# Side-chain substitutions in a nanobody against a HigA antitoxin

The target is a HigA family addiction module antitoxin from Actinomycetes, possibly a single domain of it.

Target sequence: MSDFAPIHPEEILATEFLAPLGINPYKLAQATHLDQTRIGQIIKGQRAVTATTALRLSRALGTSEMFWVNLQSRYDTEVAKESEHADLDSITPLVCAADEVAPTVKVSTKVARKPNLLRHK

Starting nanobody, numbered sequentially along the chain: QVQLQESGGGLVQAGSSLRLACAATGSTGKMRTAGWYRQAPGKQRGMVAIILEEGFIDYADSVKGRFTISRDNAKNTVYLQMNSLKPEDTATYYCHASFLAPGRSYRDGDHYWGQGTQVTVSS

Computed backbone of the complex, before any changes:
């Protein structure tokens, strides 16, 4: 297990973009066409980066279009894995790993049995 | 304490390749993130490529498909392979890296710049 905490998107924003490029929060708000309150919340880690905010950051900072949303998604996933580890480990897969042999596929060909309880109406 | 040293710059003709390296010395931790930035005379410094821990990578649109960032964590070194170089790529290239300090968050961690290496691409 890594001892590293997941990197929050606002940490990347602050250390890889704002500080190195000399961009203060006011300049960022103007470039993204977002109000300073939203920018401040994002920089402080109090607000997640939504898709629309991510696009505005991409245009203002010169990253790829998907960079910020992917970074947010990665962070959220890692946090969820840490907080829900025991429950996630208790999940029994409904499908086998891709290394299963062909006979398993043949056994599963009867999966198309749908319940007739939906024939009511 | 930590020093970043860029190498591999030079004067080349358009269409050529160069490989930049940025080696860290004096580090007491692991390199968590690294990036390459460039600045041409009279222009603002801009991001070229960034690599986060676990290999999360991004590129500026102007270099995508031509440049490749990579790193060797055992050597605390980050690389930039630059193919199909254009005169527009002429700039001073700077390495930036952050290092994990014990017990500190990424935002409060130590980050450093190299002194820069010149890349000049003639037509």
């Amino acid at each position: 297990m890594s001892d590293f905490a997941p990197i929050h998107p606002e940490e990347i924003l602050a250390t890889e973009f704002l500080a190195p490029l000399g961009i203060n929060p006011y300049k960022l708000a103007q470039a993204t066409h977002l109000d300073q309150t939203r920018i401040g919340q994002i920089i402080k880690g109090q607000r997640a980066v939504t898709a629309t905010t991510a696009l505005r950051l991409s245009r203002a900072l010169g990253t790829s279009e998907m960079f910020w949303v992917n970074l947010q998604s990665r962070y959220d996933t890692e946090v969820a894995k840490e907080s829900e580890h025991a429950d996630l480990d208790s999940i029994t897969p409904l499908v086998c790993a891709a290394d299963e042999v062909a006979p398993t596929v043949k056994v599963s060909t009867k999966v198309a049995r749908k319940p007739n309880l939906l024939r009511h109406k | 304490q930590v020093q970043l040293q860029e190498s591999g710059g030079g004067l080349v003709q358009a269409g050529s390749s160069l490989r930049l390296a940025c080696a860290a010395t004096g580090s007491t931790g692991k390199m968590r993130t690294a990036g390459w930035y460039r600045q041409a005379p009279g222009k603002q410094r801009g991001m070229v490529a960034i690599i986060l821990e676990e290999g999360f990578i991004d590129y500026a649109d102007s270099v995508k498909g031509r440049f490749t960032i990579s790193r060797d964590n055992a050597k605390n070194t980050v690389y930039l392979q630059m193919n199909s170089l254009k005169p527009e790529d002429t700039a001073t290239y700077y390495c930036h890296a952050s290092f994990l300090a014990p017990g500190r968050s990424y935002r409060d961690g130590d980050h450093y710049w190299g002194q820069g290496t010149q890349v000049t691409v003639s037509s």

All structures and binding outcomes here are computed from a model of the interface, not measured.

## 1. E53Q/D58Y

The binder's CDR2 receives E53Q/D58Y, and the variant ranks lower than the starting sequence. Q53 rests against target I7, as the glutamate does. Y58 keeps contact with target F67 but loses the aspartate's hydrogen bonds to the backbone and side chain of target S64. That loss is the likelier cause, although neither substitution is tested alone.

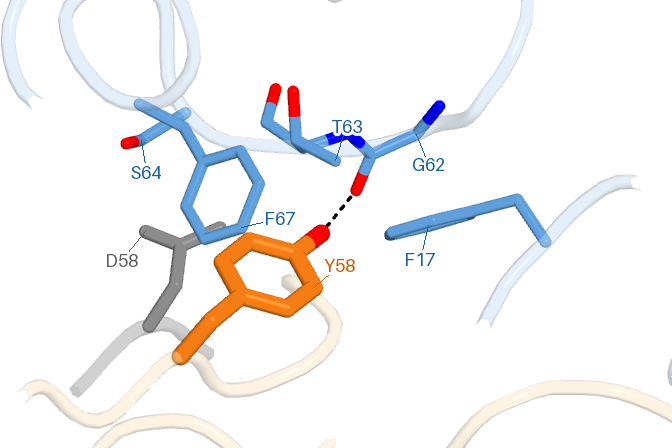
D58Y beside target T63, S64 and F67, with the old side chain gray, the new one orange and target residues blue. Dashes in these pictures mark polar contacts in a single prediction; some don't hold up in repeat predictions, and the text doesn't count them.

## 2. L100M/Y106G

In CDR3, L100M/Y106G leaves predicted binding about the same. Methionine takes over the leucine's contact with target F4. Y106 lies against target I7, E11, I12 and T15 and hydrogen-bonds to T15 and E16, whereas glycine only grazes E11. A new salt bridge from binder R32 to target E11 may compensate, or the tyrosine may contribute less than its contacts suggest. The parent sequence is retained.

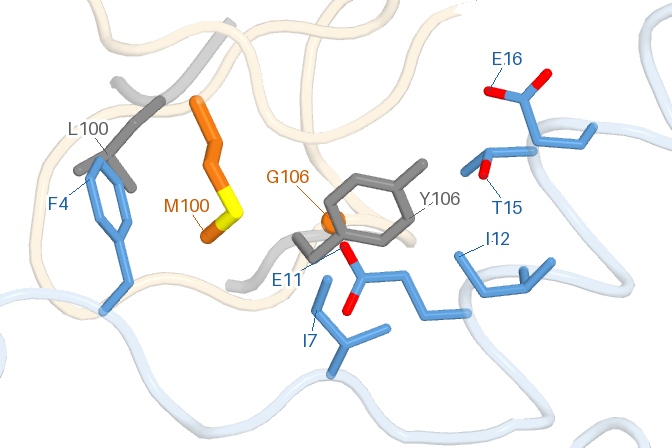
Y106G and L100M with target F4, I7, E11, I12, T15 and E16.

## 3. F56Y/Y59W/S105F

The combination F56Y/Y59W/S105F is computed to be unfavorable. In CDR2, Y56 still meets target F67, L71 and R74, and now hydrogen-bonds to target N70. Binder position 59 stays marginal, while F105 in CDR3 loses the serine's faint contact with target E11. Elsewhere, binder Y106 separates from target I7 and I12, and binder I50 from target E16. These indirect losses may matter, but no single substitution can be blamed.

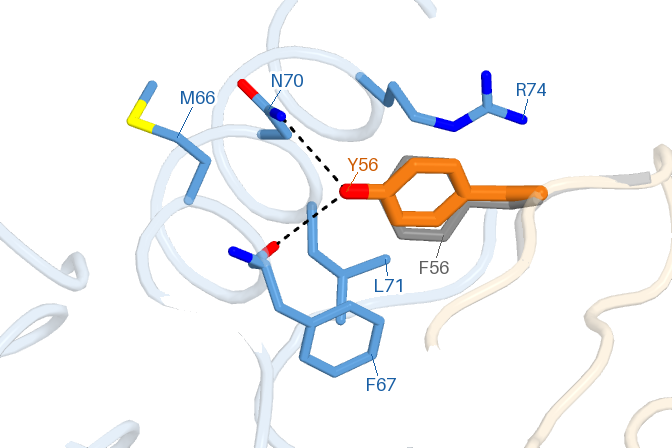
F56Y among target F67, N70, L71 and R74.

## 4. I50Y/S98R

With I50Y/S98R, the ranking hardly moves. Y50 in CDR2 preserves contact with target E16 and F67 and adds a hydrogen bond to E16. In CDR3, R98 reaches target E16 and hydrogen-bonds to target T15, where serine has no stable contact. However, binder Y37 loses its bond to the E16 side chain, and binder L52 and E53 lose packing. Gains and losses plausibly cancel, and neither substitution is kept.

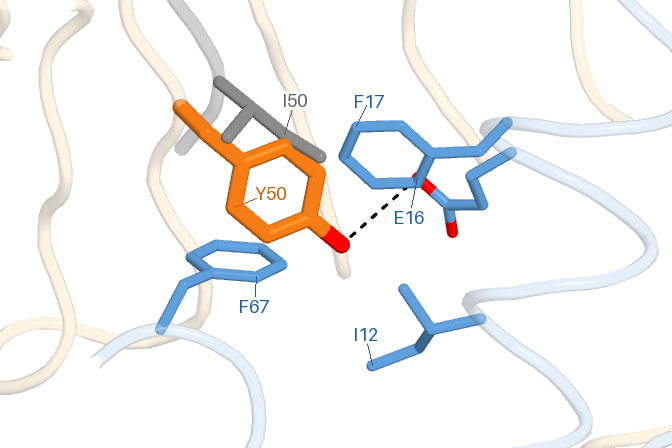
I50Y near target I12, E16, F17 and F67.

## 5. E54Y/F56V/D58L

The CDR2 variant E54Y/F56V/D58L is predicted to bind more weakly. Y54 removes a negative charge near target E78 and settles against target I7 and R74. The small V56, though, only skims target F67, L71 and R74, which phenylalanine covers. L58 touches target F67 but cannot replace the hydrogen bonds to target S64. The losses at 56 and 58 probably outweigh any benefit at 54.

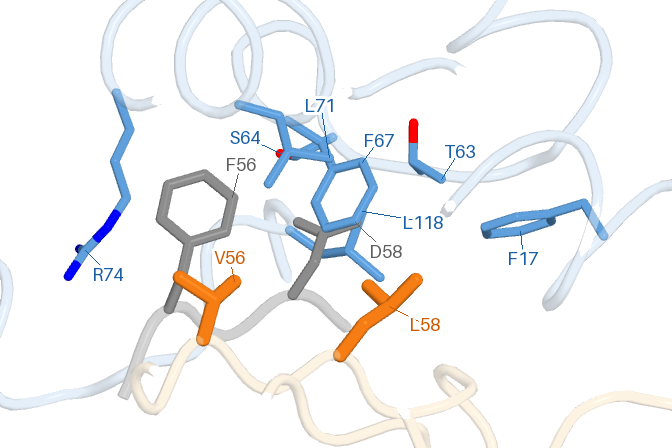
D58L and F56V with target S64, F67, L71 and R74.

## 6. G55D

On its own, G55D ranks higher and becomes the parent sequence. This CDR2 glycine has no lasting contact with the target, whereas aspartate forms a salt bridge with target R74. The gain belongs to this substitution, and the likely reason is that it places a complementary charge beside the arginine while binder F56 keeps its contacts.

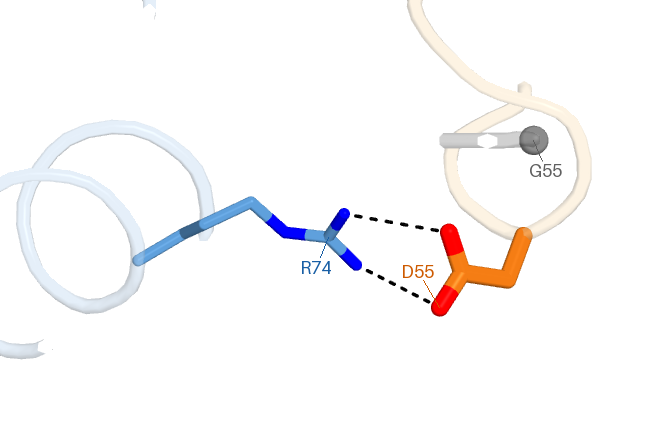
G55D and target R74.

## 7. L52V

Adding L52V to the new parent sequence is computed to be neutral. Here the CDR2 leucine touches target I12, F67 and L71, while the shorter valine reaches only I12. Binder T33 and Y37 also lose hydrogen bonds to target E16, but new packing, including binder P102 against target F4, may offset this. Leucine stays.

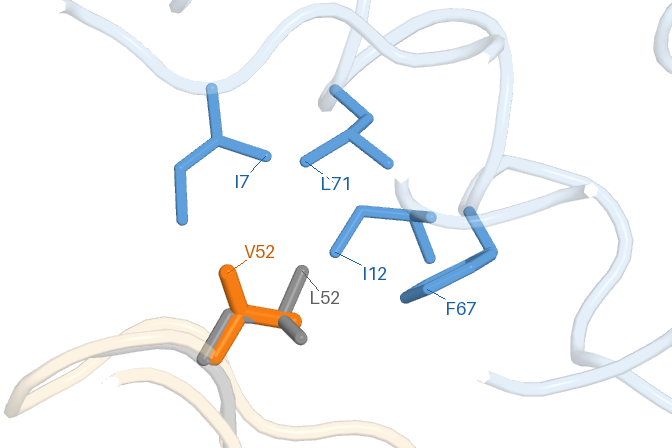
L52V among target I7, I12, F67 and L71.

## 8. E54D/F56I

Weaker binding is predicted for E54D/F56I. Neither acid at binder position 54 holds a contact with the target in this background. I56 still meets target L71 and R74 but no longer reaches F67 or N70. The likely cost is the loss of the broad aromatic ring, which spans more of this helical surface than a branched side chain can.

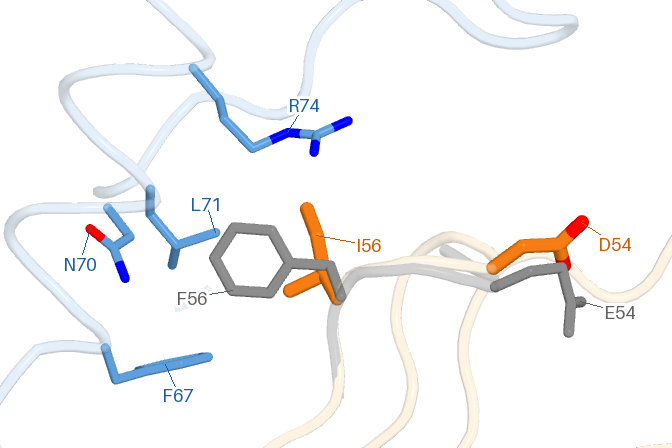
F56I and E54D with target F67, N70, L71 and R74.

## 9. K30R

K30R in CDR1 ranks level with the parent sequence and is not adopted. Lysine only brushes target F4, and arginine finds no consistent partner. A salt bridge between binder E53 and target R74 also disappears, without evident cost. Exchanging one positive side chain for another at the rim of the interface seems to matter little.

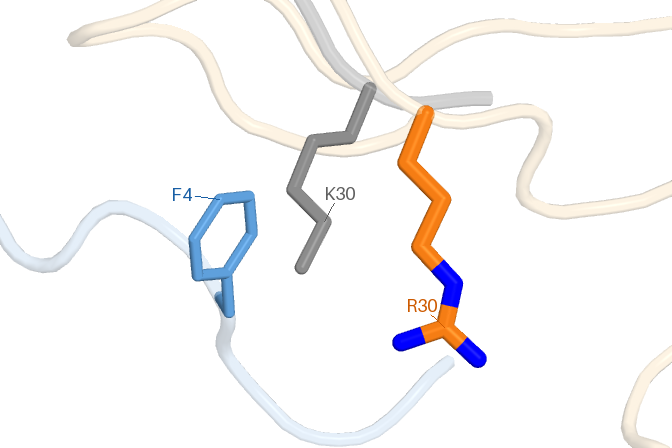
K30R and target F4.

## 10. D58H

The single substitution D58H is computed to be unfavorable. Histidine lies against target T63, S64 and F67, yet the hydrogen bonds to S64 are gone. Binder framework residues R45 and M47 also lose contact with target L21 and F17, respectively. Tyrosine, leucine and histidine at 58 all forfeit the S64 bonds, which suggests that packing cannot replace a compact, well-placed carboxylate.

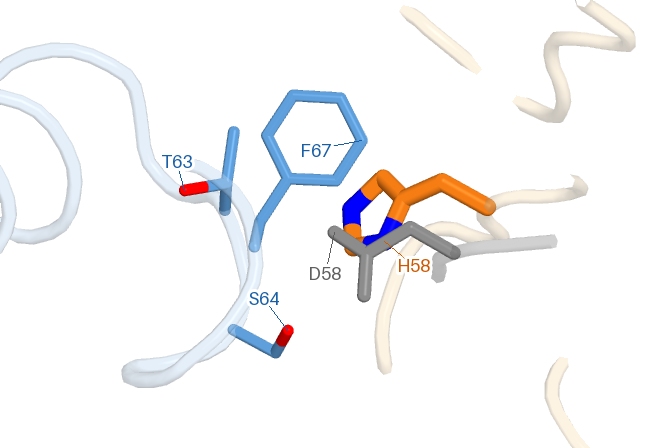
D58H beside target T63, S64 and F67.

## 11. L100T/Y106L

The variant L100T/Y106L is predicted to bind more tightly, so both substitutions join G55D in the parent sequence. T100 retains only a trace of the contact with target F4. L106 gives up the tyrosine's hydrogen bonds to target T15 and E16, instead fitting against target I7 and E11 and bonding to E11 through its own backbone.

Nearby, binder S98 gains a hydrogen bond to target E16, binder H96 meets target P20, and binder P102 meets target F4. CDR3 may sit better as a whole, though the credit cannot be divided between the substitutions.

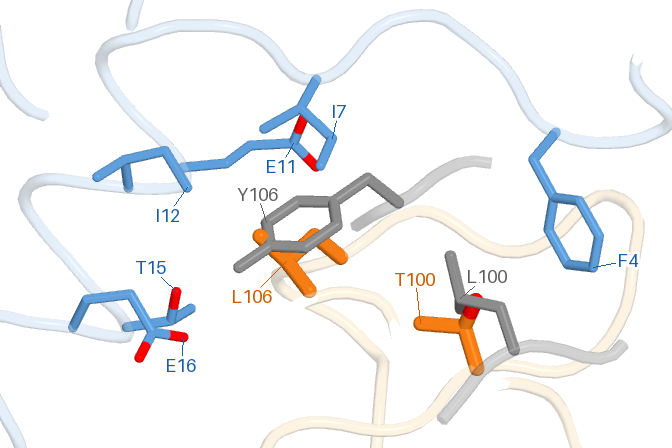
Y106L and L100T with target F4, I7, E11, T15 and E16.

## 12. E53D/F56I

E53D/F56I makes no appreciable difference to the ranking and is not carried forward. D53 loses a backbone hydrogen bond to target R74 and most of its contact with target I7. I56 again fails to reach target F67 and N70. The contacts do not explain why this is tolerated here but not in variant 8, so the ring's advantage appears to depend on context.

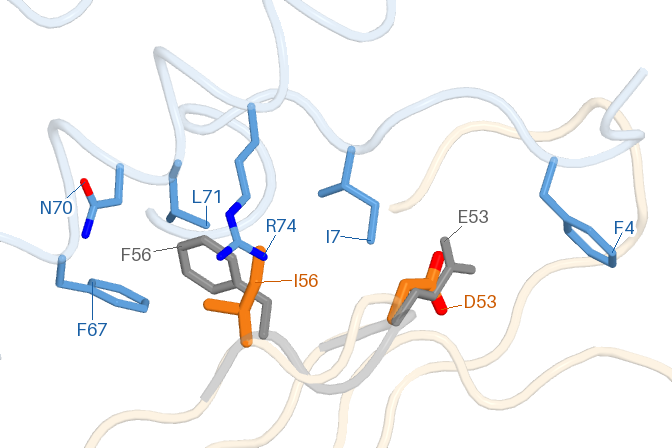
F56I and E53D with target I7, F67, N70, L71 and R74.

## 13. R107Y

Predicted binding is essentially unchanged by R107Y in CDR3. Tyrosine loses the arginine's salt bridge with target E10, but hydrogen-bonds to the backbones of target E10 and I43 and lies along target E10, E11 and A14. Packing apparently makes up for the charge pair. The parent sequence keeps arginine.

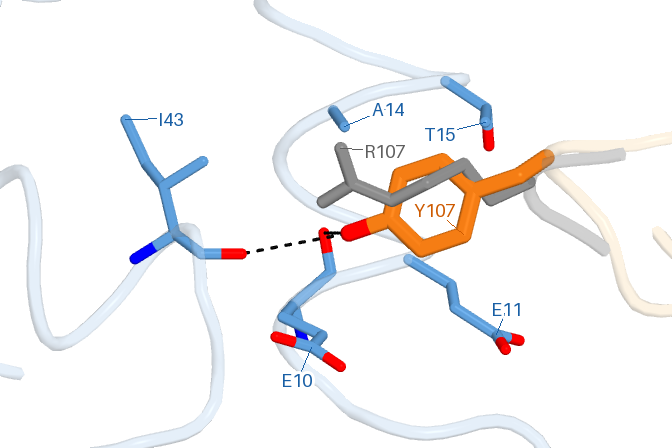
R107Y near target E10, E11, A14 and I43.

## 14. K30R/T33A/S105T

Together, K30R/T33A/S105T are computed to be favorable, and all enter the parent sequence. R30 touches target F4 as lysine does, and T105, like serine, only grazes target E11. In CDR1, A33 stays against target E16 without the threonine's hydrogen bond, while binder L106 gains contact with target T15.

Because target E16 has other polar partners, the threonine hydroxyl may be dispensable. Still, these small shifts do not clearly explain the gain, and K30R alone is neutral in an earlier background.

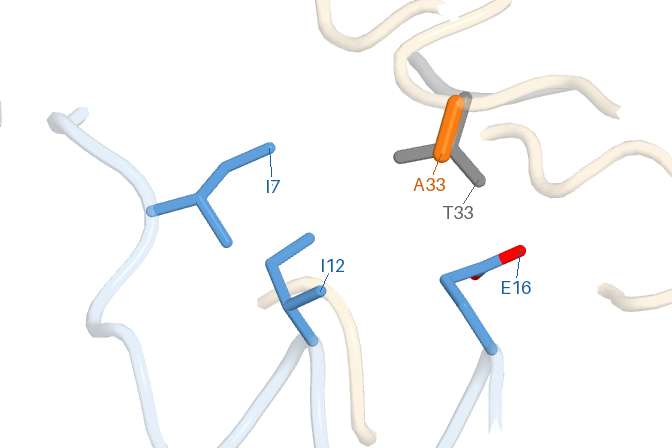
T33A with target I7, I12 and E16.

## 15. L52V

In this parent sequence, L52V again ranks about the same and is not kept. Both side chains contact target I12. Binder E53 gains contact with target I7, while binder L106 loses target T15. Either aliphatic residue seems adequate at this hydrophobic spot.

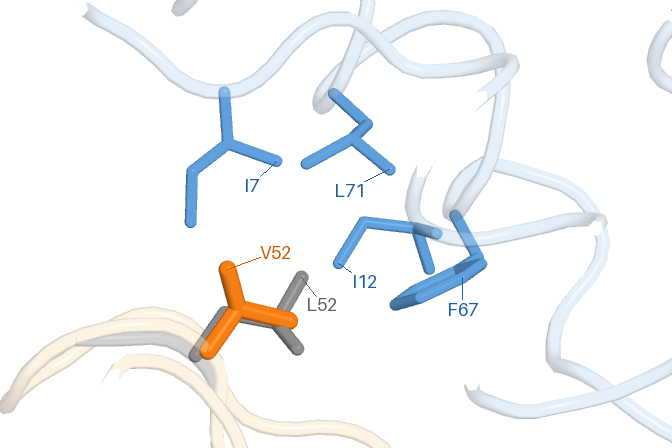
L52V beside target I7, I12, F67 and L71.

## The resulting design and the target's preferences

The best design is variant 14, which carries K30R/T33A/G55D/L100T/S105T/Y106L. It ranks far higher than the starting nanobody, and its interface is predicted with confidence.

Final sequence: QVQLQESGGGLVQAGSSLRLACAATGSTGRMRAAGWYRQAPGKQRGMVAIILEEDFIDYADSVKGRFTISRDNAKNTVYLQMNSLKPEDTATYYCHASFTAPGRTLRDGDHYWGQGTQVTVSS

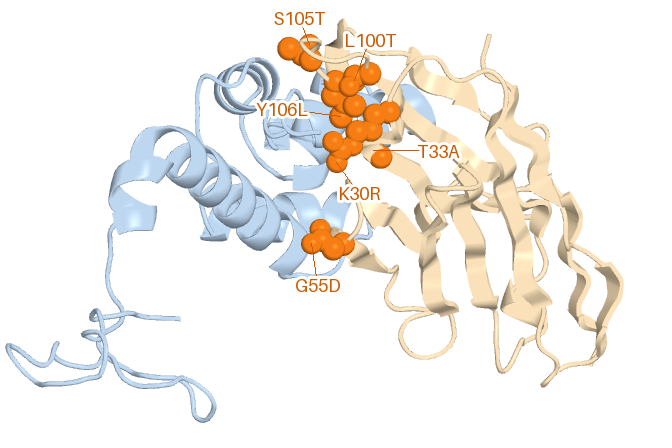
The whole final complex, with the target pale blue, the binder pale orange and side chains that differ from the start as orange spheres.

In CDR2, the predictions favor aspartate at binder position 58 to hydrogen-bond with target S64, phenylalanine at 56 to cover target F67, N70, L71 and R74, and leucine or valine at 52. They also favor aspartate at 55, although its salt bridge to target R74 is not among the final model's contacts.

Target E16 is held by hydrogen bonds from binder Y37, H96 and S98, with binder A33 and I50 alongside. Binder framework residues R45, M47 and W113 cover the hydrophobic target residues L21, F17 and P20, though none is varied here. In the binder's CDR3, leucine at 106 is favored together with threonine at 100, and 107 accepts arginine or tyrosine. R30, A33 and T105 are favored as a set.

The predictions argue most consistently against larger or nonpolar replacements for binder D58, and less firmly against replacing F56. They also caution against judging a side chain by its hydrogen bonds alone, since some are added without benefit and others removed without cost.